# Fitting a nanobody to a ubiquitin-like domain

The surface this nanobody covers is a mix of short strands and loops. It offers a hydrophobic patch of proline, leucine, tryptophan and methionine, a stretch of backbone open to hydrogen bonding, and several charged side chains. It belongs to a ubiquitin-like domain-containing protein from Eubacteriales.

Target sequence: MIIIDVEVPLLDKKYDVQIDENTPVYEVKEEITDMICRKEQCVLVGKIERLLIWDMQSGKRLDEKLTAWESGLVTGSRLMLV

Starting nanobody: EVQLLESGGGEVQPGGSLRLSCAASGFTFSLVVLSWYRQAPGKQREWVSTITVKGTAYYAESVKGRFTISRDNAKNTLYLQMSSLRAEDTAVYYCAKGFTPTSGRRRLESDIYWGQGTLVTVKP

This is the structural model for those sequences.
């Protein structure tokens, strides 16, 4: 389990999220998106596959087929969801 | 119709500066989150900077301290002031808009509208 920071500029919000680092990034993205939309009472417009997740420290998009661990995510990693 | 038109790219020496502009139309500019992305030849497009409706700025670590994003809501224009340019900053720079609700519930938008890009070349 690791704790990551997820920034969502579209909602002007930041979230600390605990994840299993053996989880594929596409699944992490789905779980985070579901949690955010329930918490903020917002709806996803469009396809979740087109919602992009970026490593704020590298500026690179995560490969969603890799696990969080394979992507180099650790506690304190900063991600941006757009 | 949403339109985003980037300009201000060009060739510059290392350590130089450029200011990119993005002229926008077809939407209420003051209500959207705006971003800059870049793509070097043969590489993935990467995130550079984002500015929120409230004016809060975010930067990729590789450009923090060297680039400044700003917006002029009266002119419907997004800017990127680039300083201390390096060869690795060579790329096509794209303006992008996110989406915020115009009415009803807040939205998490999965599609981004992109401009055509402006080329920045930092000579070796």
């Amino acid at each position: 389990m690791i704790i990551i920071d997820v920034e969502v500029p579209l909602l002007d919000k930041k979230y600390d999220v605990q994840i299993d680092e053996n989880t594929p990034v596409y699944e992490v993205k789905e779980e985070i998106t579901d949690m955010i939309c329930r918490k903020e009472q917002c709806v996803l417009v469009g396809k979740i596959e087109r919602l992009l997740i970026w490593d704020m420290q590298s500026g690179k998009r995560l490969d969603e087929k890799l696990t969080a661990w394979e992507s180099g995510l650790v506690t304190g990693s900063r991600l941006m969801l757009v | 119709e949403v339109q985003l038109l980037e300009s201000g790219g060009g060739e510059v020496q290392p350590g130089g500066s450029l200011r990119l502009s993005c002229a926008a139309s077809g939407f209420t500019f003051s209500l959207v989150v705006l971003s800059w992305y870049r793509q070097a030849p043969g590489k993935q497009r990467e995130w550079v900077s984002t500015i929120t409706v409230k004016g809060t700025a975010y930067y990729a670590e590789s450009v923090k301290g060297r680039f400044t994003i700003s917006r002029d809501n009266a002119k419907n224009t997004l800017y990127l002031q680039m300083s201390s340019l390096r060869a690795e900053d060579t790329a096509v720079y794209y303006c992008a808009k996110g989406f915020t609700p115009t009415s009803g519930r807040r939205r998490l938008e999965s599609d981004i509208y992109w401009g055509q890009g402006t080329l920045v070349t930092v000579k070796p």

All structures here are models, and the effects on binding are computed from them rather than measured. Residues are numbered sequentially along each chain, without an antibody numbering scheme.

At the start, the binder's framework residues Y37 and W47 rest against target W54. V33 in CDR1, the first of its variable loops, lies on target P9, as do T50 and T52 in CDR2. CDR3 runs alongside target V43 and V45, pairing backbone with backbone. Each variant is made from the best design so far, called the parent sequence, and compared with it. Substitutions are always in the binder.

1. K54->E in CDR2, with R106->N and I112->A in CDR3, is predicted to weaken binding. In the parent sequence, K54 forms a salt bridge with target D12, R106 pairs with the backbone of target V43, and I112 only grazes the surface. Glutamate could replace attraction to target D12 with repulsion, but the variant cannot be placed reliably, so that remains a guess.

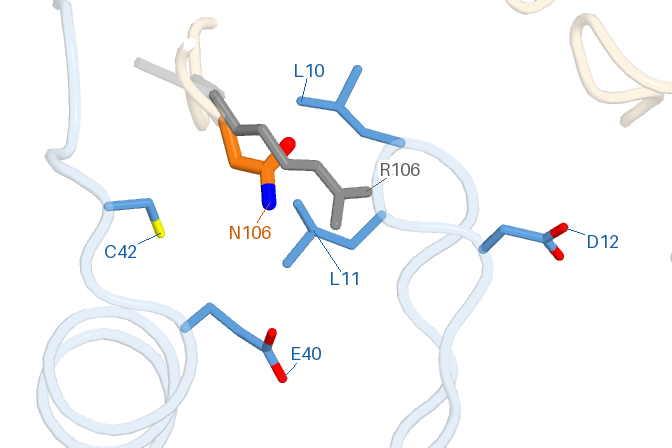
R106->N near target L10, L11, D12, E40 and C42, with the old side chain gray, the new one orange and target residues blue. Throughout, dashed lines are the polar contacts of just the one model drawn; the description keeps to bonds found in a majority of the models.

2. S110->M in CDR3 leaves predicted binding about the same. The serine hydrogen-bonds to the backbone of target V45 and K47. Methionine has no hydroxyl to offer, but its placement is too uncertain to show whether anything compensates. The starting design remains the parent sequence.

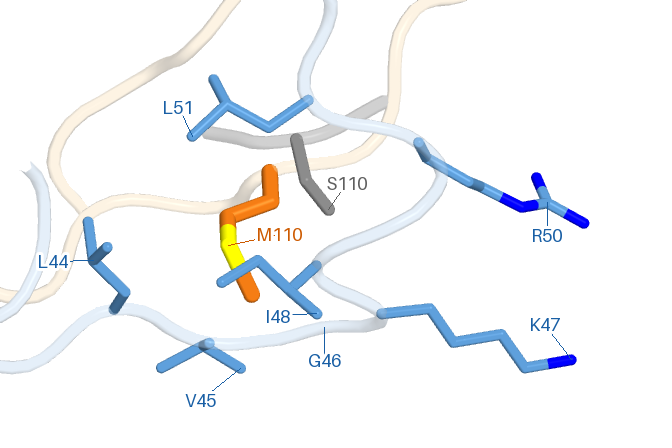
S110->M beside the target segment from L44 to L51.

3. With V33->A in CDR1, Y58->D in CDR2 and R105->Q in CDR3, the nanobody is less likely to bind, by the model. Beforehand, V33 covers target P9 and L10, Y58 leans on target E7 and M56, and R105 makes little contact. Alanine may cover too little, and aspartate may repel target E7, though there is no dependable structure to check either idea.

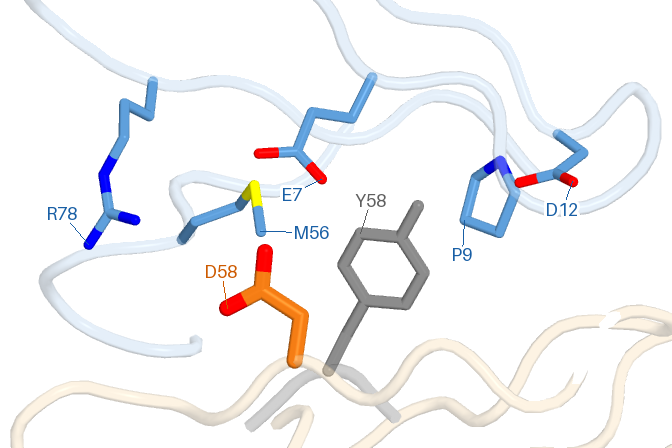
Y58->D among target E7, P9, D12, M56 and R78.

4. R106->M, S110->D and D111->R, all in CDR3, are predicted to strengthen binding greatly. M106 keeps the arginine's backbone bond to target V43, adds one to V45, and settles against target I36, C37 and L44. D110 gives up the serine's hydrogen bonds, while position 111 only brushes target R50 before and after. Elsewhere, binder F99 gains contact with that arginine. A flexible, nonpolar side chain on a nonpolar surface is a plausible source of the gain, although methionine is not tested alone. All three substitutions carry forward.

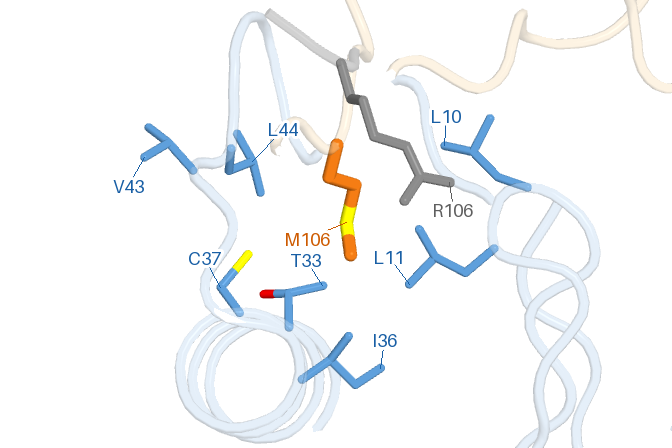
R106->M near target I36, C37, V43 and L44, with the old binder laid onto the new pose.

5. P101->F in CDR3 makes no appreciable difference to predicted binding. Proline touches target L10, and phenylalanine extends that contact to L11 and C42, while binder M106 shifts from target C37 toward L10. Covering more surface brings no evident benefit here, and the parent sequence keeps proline.

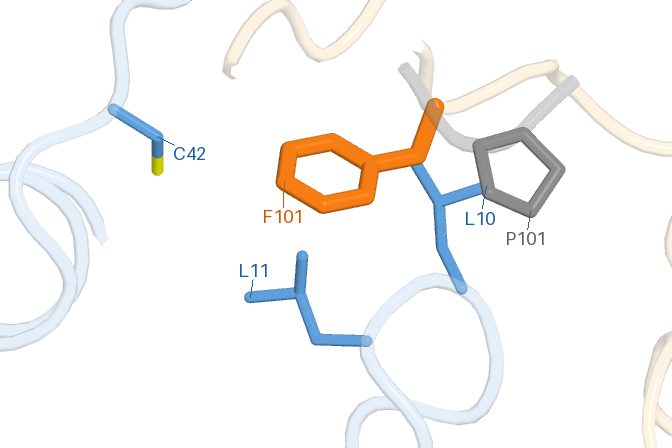
P101->F with target L10, L11 and C42.

6. After V33->I in CDR1, K54->E in CDR2 and F99->W in CDR3, the modelled interface deteriorates sharply. I33 loses the valine's close fit on target P9. W99 still reaches target L10, L51 and V82 but leaves R50, which also loses its hydrogen bond to the backbone of binder E109. Position 54 hardly meets target D12 with either charge. The larger side chains at 33 and 99 may fit this shared patch poorly.

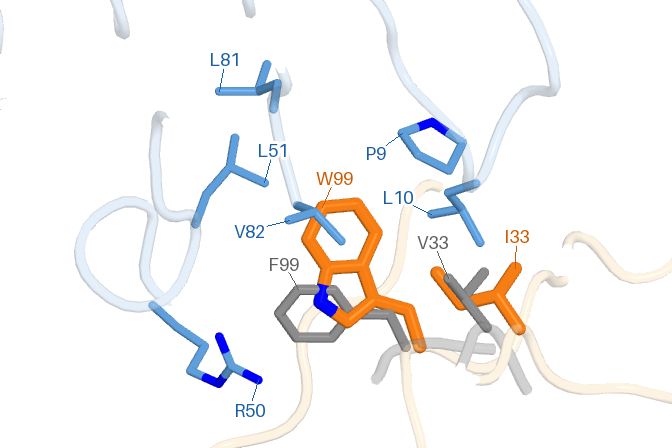
F99->W and V33->I around target P9, L10, R50, L51 and V82.

7. Y59->F in CDR2, plus P101->E and R105->H in CDR3, leaves the modelled interface about as good as before. Position 59 stays marginal, 101 still meets target L10, and 105 still meets target V45, although binder G104 loses its backbone bond to target V43. These contacts seem to tolerate quite different side chains. None of the substitutions is kept.

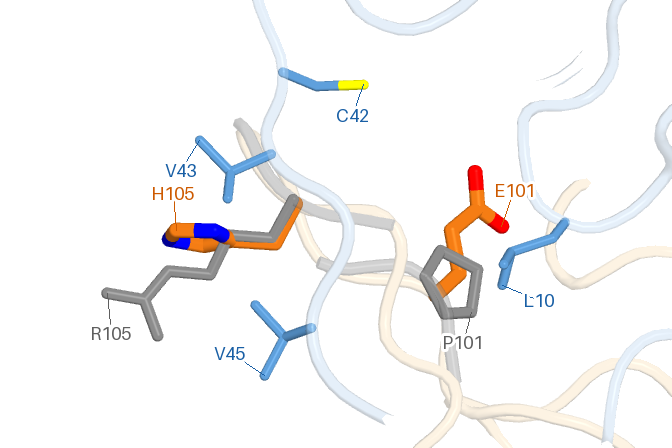
R105->H and P101->E near target L10, C42, V43 and V45.

8. On its own, R107->L in CDR3 is predicted to impair binding. Leucine sits more closely on target V45 than arginine does. However, the backbone of binder E109 loses its bond to target R50, and binder M106 moves from target C37 toward L10 and L11. The local hydrophobic gain may come at the expense of how the rest of the loop lies.

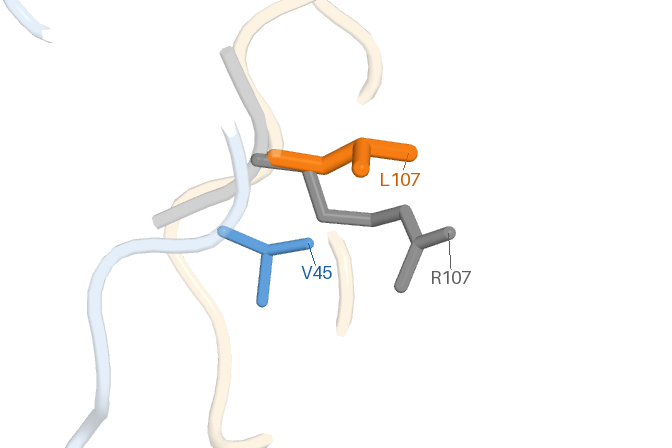
R107->L next to target V45.

9. Combining T56->K in CDR2 with G104->T and M106->V in CDR3 makes binding less likely, by the model. K56 loses the threonine's hydrogen bond to target D12 and forms no salt bridge in return. Both CDR3 positions keep their backbone bonds, but V106 touches target L10 and L44 without reaching I36 or C37. Either the missing hydrogen bond or valine's shorter reach could account for the decline.

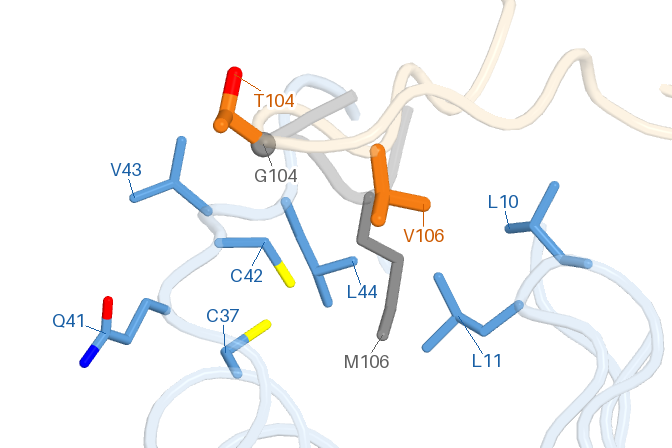
M106->V and G104->T with target L10, C37, V43 and L44.

10. T52->D in CDR2, together with M106->R and E109->G in CDR3, is predicted to weaken binding severely. In the parent sequence, T52 hydrogen-bonds to target D12, M106 occupies a nonpolar site, and E109 rests on target V45. The variant has no trustworthy bound structure, but chemistry suggests several costs: an acid facing an acid, a charge on a hydrophobic surface, and a floppier loop.

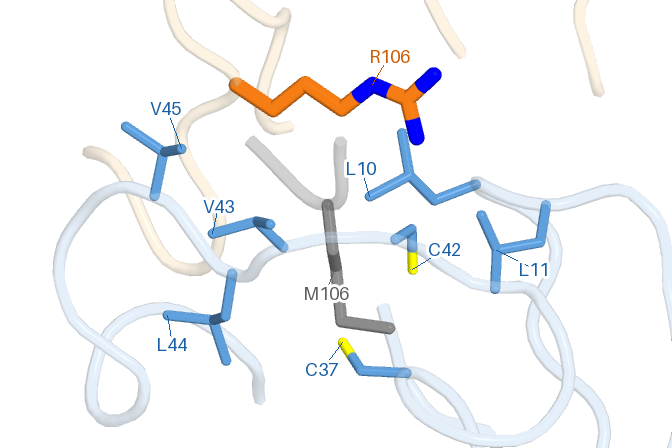
M106->R near target L10, C37, L44 and V45, with the variant laid onto the parent's pose.

11. Y58->N in CDR2, with T100->I and L108->E in CDR3, leaves the nanobody far less likely to bind, by the model. The original Y58 contacts target E7, P9 and M80, T100 is peripheral, and L108 nestles among target L44, K47 and L51. Burying glutamate between leucines would probably be costly, though the new contacts are uncertain and the other substitutions may contribute.

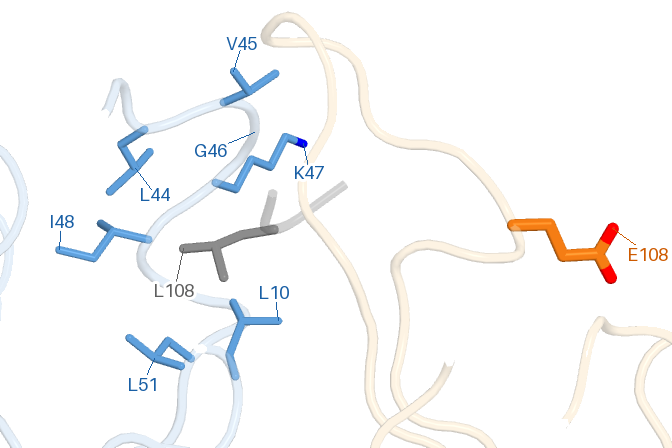
L108->E near target L44, K47, I48 and L51, with the variant laid onto the parent's pose.

12. With P101->I, R105->D and R111->D in CDR3, the modelled interface improves substantially. I101 spans target L10 and L11, where proline reaches only L10. Position 105 moves from target V45 to V43 and hydrogen-bonds to its backbone. The restored D111 forms a salt bridge with target R50, replacing an arginine that only skims it. Better charge pairing and wider hydrophobic coverage may both help, but their shares cannot be separated. This variant becomes the parent sequence.

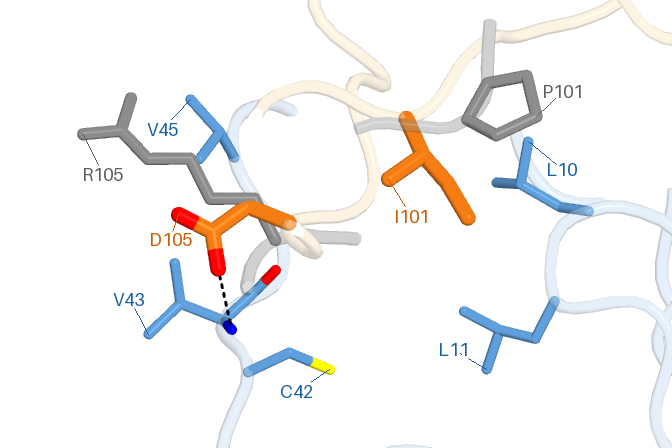
R105->D and P101->I beside target L10, L11, C42, V43 and V45.

13. The CDR3 substitutions F99->K, R107->M and D111->F are predicted to impair binding heavily. K99 retains the phenylalanine's partners and adds a hydrogen bond to the backbone of target R50, while M107 stays on target V45. F111 loses the salt bridge and finds no stable contact, and binder L108 loses backbone bonds to target K47 and R50. These losses, perhaps with the cost of placing lysine among leucines, could explain the result.

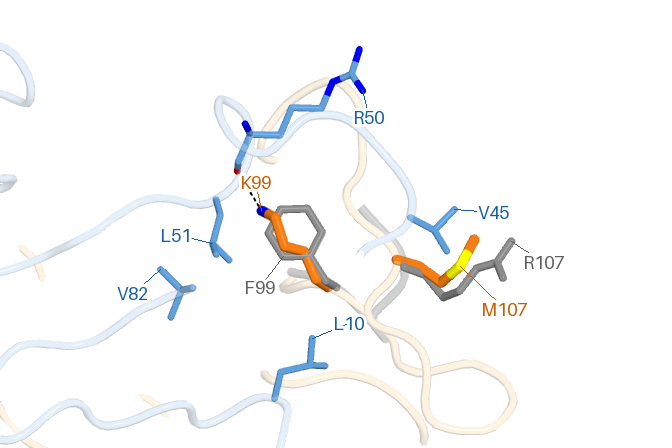
F99->K and R107->M with target L10, V45, R50, L51 and V82.

14. F99->Y, D105->F and D111->W put new aromatic side chains in CDR3, and the modelled interface deteriorates markedly. Y99 keeps the ring's contacts and bonds to the backbone of target R50. F105 lies on target V43 and V45 without the aspartate's hydrogen bond, and W111 cannot form the salt bridge. Binder M106 also withdraws from target L10 and L11. Bulk appears to be a poor exchange for these polar interactions.

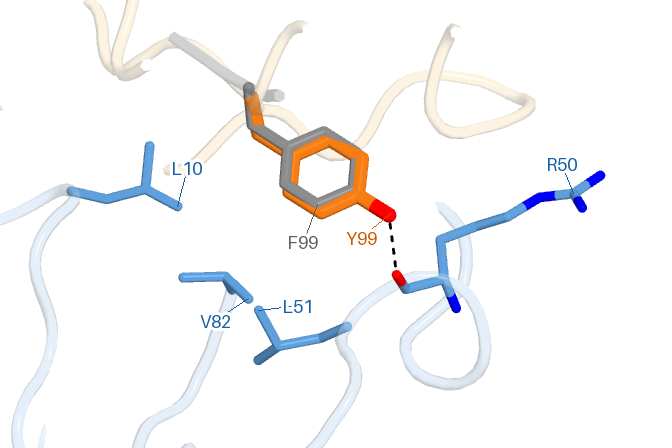
F99->Y among target L10, R50, L51 and V82.

15. In CDR2, T50->W, Y58->I and Y59->R are predicted to weaken binding greatly. Position 50 leaves target P9 for M80 and V82. I58 retains only target E7 among the tyrosine's partners, and R59 loses an already faint contact. Binder T52 and T56 both lose their hydrogen bonds to target D12, which suggests that the loop is displaced, possibly by the large tryptophan.

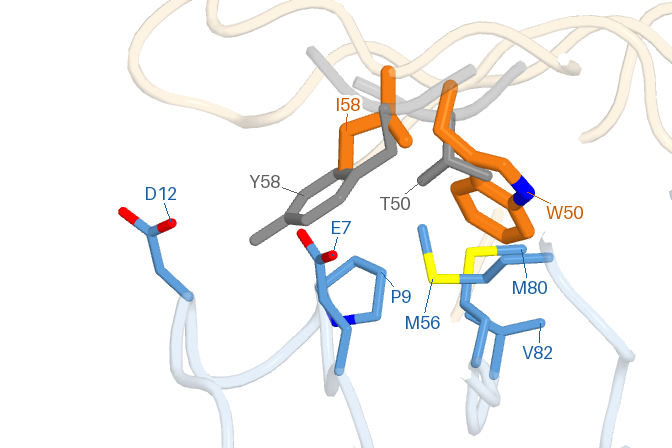
Y58->I and T50->W near target E7, P9, D12, M80 and V82.

16. Y58->S in CDR2 is predicted to improve binding. Tyrosine lies across target E7, P9 and M80, whereas serine exchanges that packing for a hydrogen bond to E7. As the only substitution, it earns the credit and joins the parent sequence. A short hydroxyl side chain may simply be well positioned for the target's carboxylate. Aspartate, asparagine and isoleucine lack that hydroxyl, although each was tried only alongside other changes.

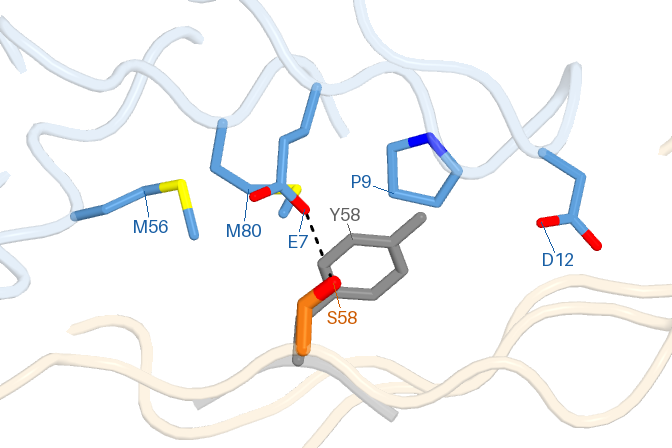
Y58->S with target E7, P9, D12, M56 and M80.

17. T100->H, E109->D and D110->Y in CDR3 make the design less likely to bind, by the model. Positions 100 and 110 remain at the fringe of the interface. D109 preserves its backbone bond to target R50 but no longer rests on V45, and binder V33, I101 and M106 each lose contact with target L10 or L11. The shorter side chain at 109 and the looser hydrophobic packing are both possible causes.

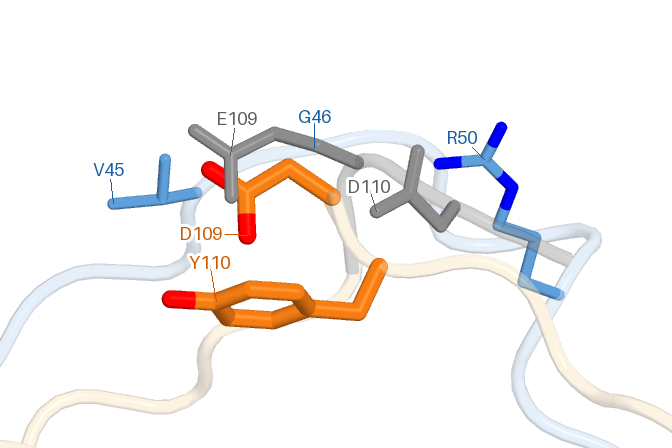
E109->D and D110->Y beside target V45, G46 and R50.

18. I101->S, M106->V and E109->G shrink side chains along CDR3 and are predicted to impair binding severely. Serine largely vacates target L10 and L11, and glycine gives up target V45. V106 keeps the methionine's partners and adds target C42, while binder D105 loses its hold on target V43. Reduced packing at 101 and 109, together with a more flexible backbone, may unsettle the loop.

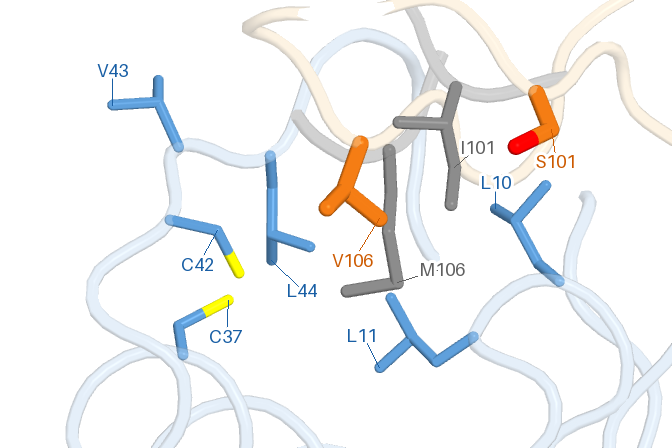
M106->V and I101->S around target L10, L11, C42, V43 and L44.

19. With Y59->F alone in CDR2, predicted binding is essentially unchanged. Either ring makes only glancing contact with target M56, so the hydroxyl appears to contribute little at the interface. The parent sequence keeps tyrosine.

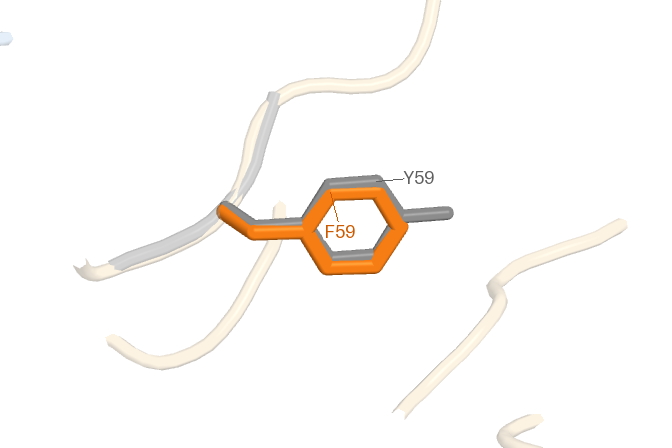
Y59->F, with no target residue close enough to be drawn.

The best design overall is variant 16, which is predicted to bind far better than the start. It carries Y58->S, P101->I, R105->D, R106->M and S110->D, with position 111 back at its original aspartate.

Final nanobody: EVQLLESGGGEVQPGGSLRLSCAASGFTFSLVVLSWYRQAPGKQREWVSTITVKGTASYAESVKGRFTISRDNAKNTLYLQMSSLRAEDTAVYYCAKGFTITSGDMRLEDDIYWGQGTLVTVKP

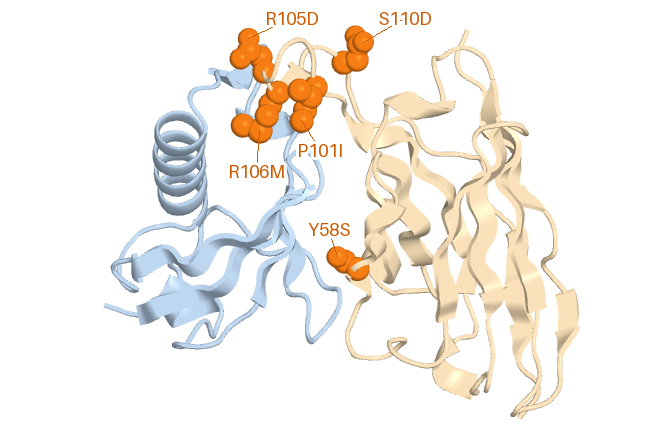
The whole final complex, with the target pale blue, the binder pale orange and side chains that differ from the start as orange spheres.

Against this target, the predictions favor a CDR3 that pairs with the backbone of target V43, V45 and K47 while laying nonpolar side chains over target L10, L11, L44 and L51. Binder F99, I101, M106 and L108 provide that cover, with position 101 accepting several kinds of side chain. In the framework, Y37 and W47 supply aromatic packing against target W54, though neither was varied.

Around this core, the favored design makes well-placed polar contacts. Its small hydroxyl residues meet the target's acids, with S58 bonding to target E7, and T52 and T56 to target D12. Binder D105 bonds to the backbone of target V43, D111 pairs with target R50, and the long side chains of R107 and E109 lie by target V45.

The predictions argue against leucine at binder position 107. More tentatively, since these changes came in combinations, they also discourage tryptophan at 50, replacing F99, charge at 106 or 108, shortening 106 or 109, and aromatic residues at 111. An added contact is no guarantee of better predicted binding, so judge each substitution by what the whole loop keeps as well as by what the new side chain touches.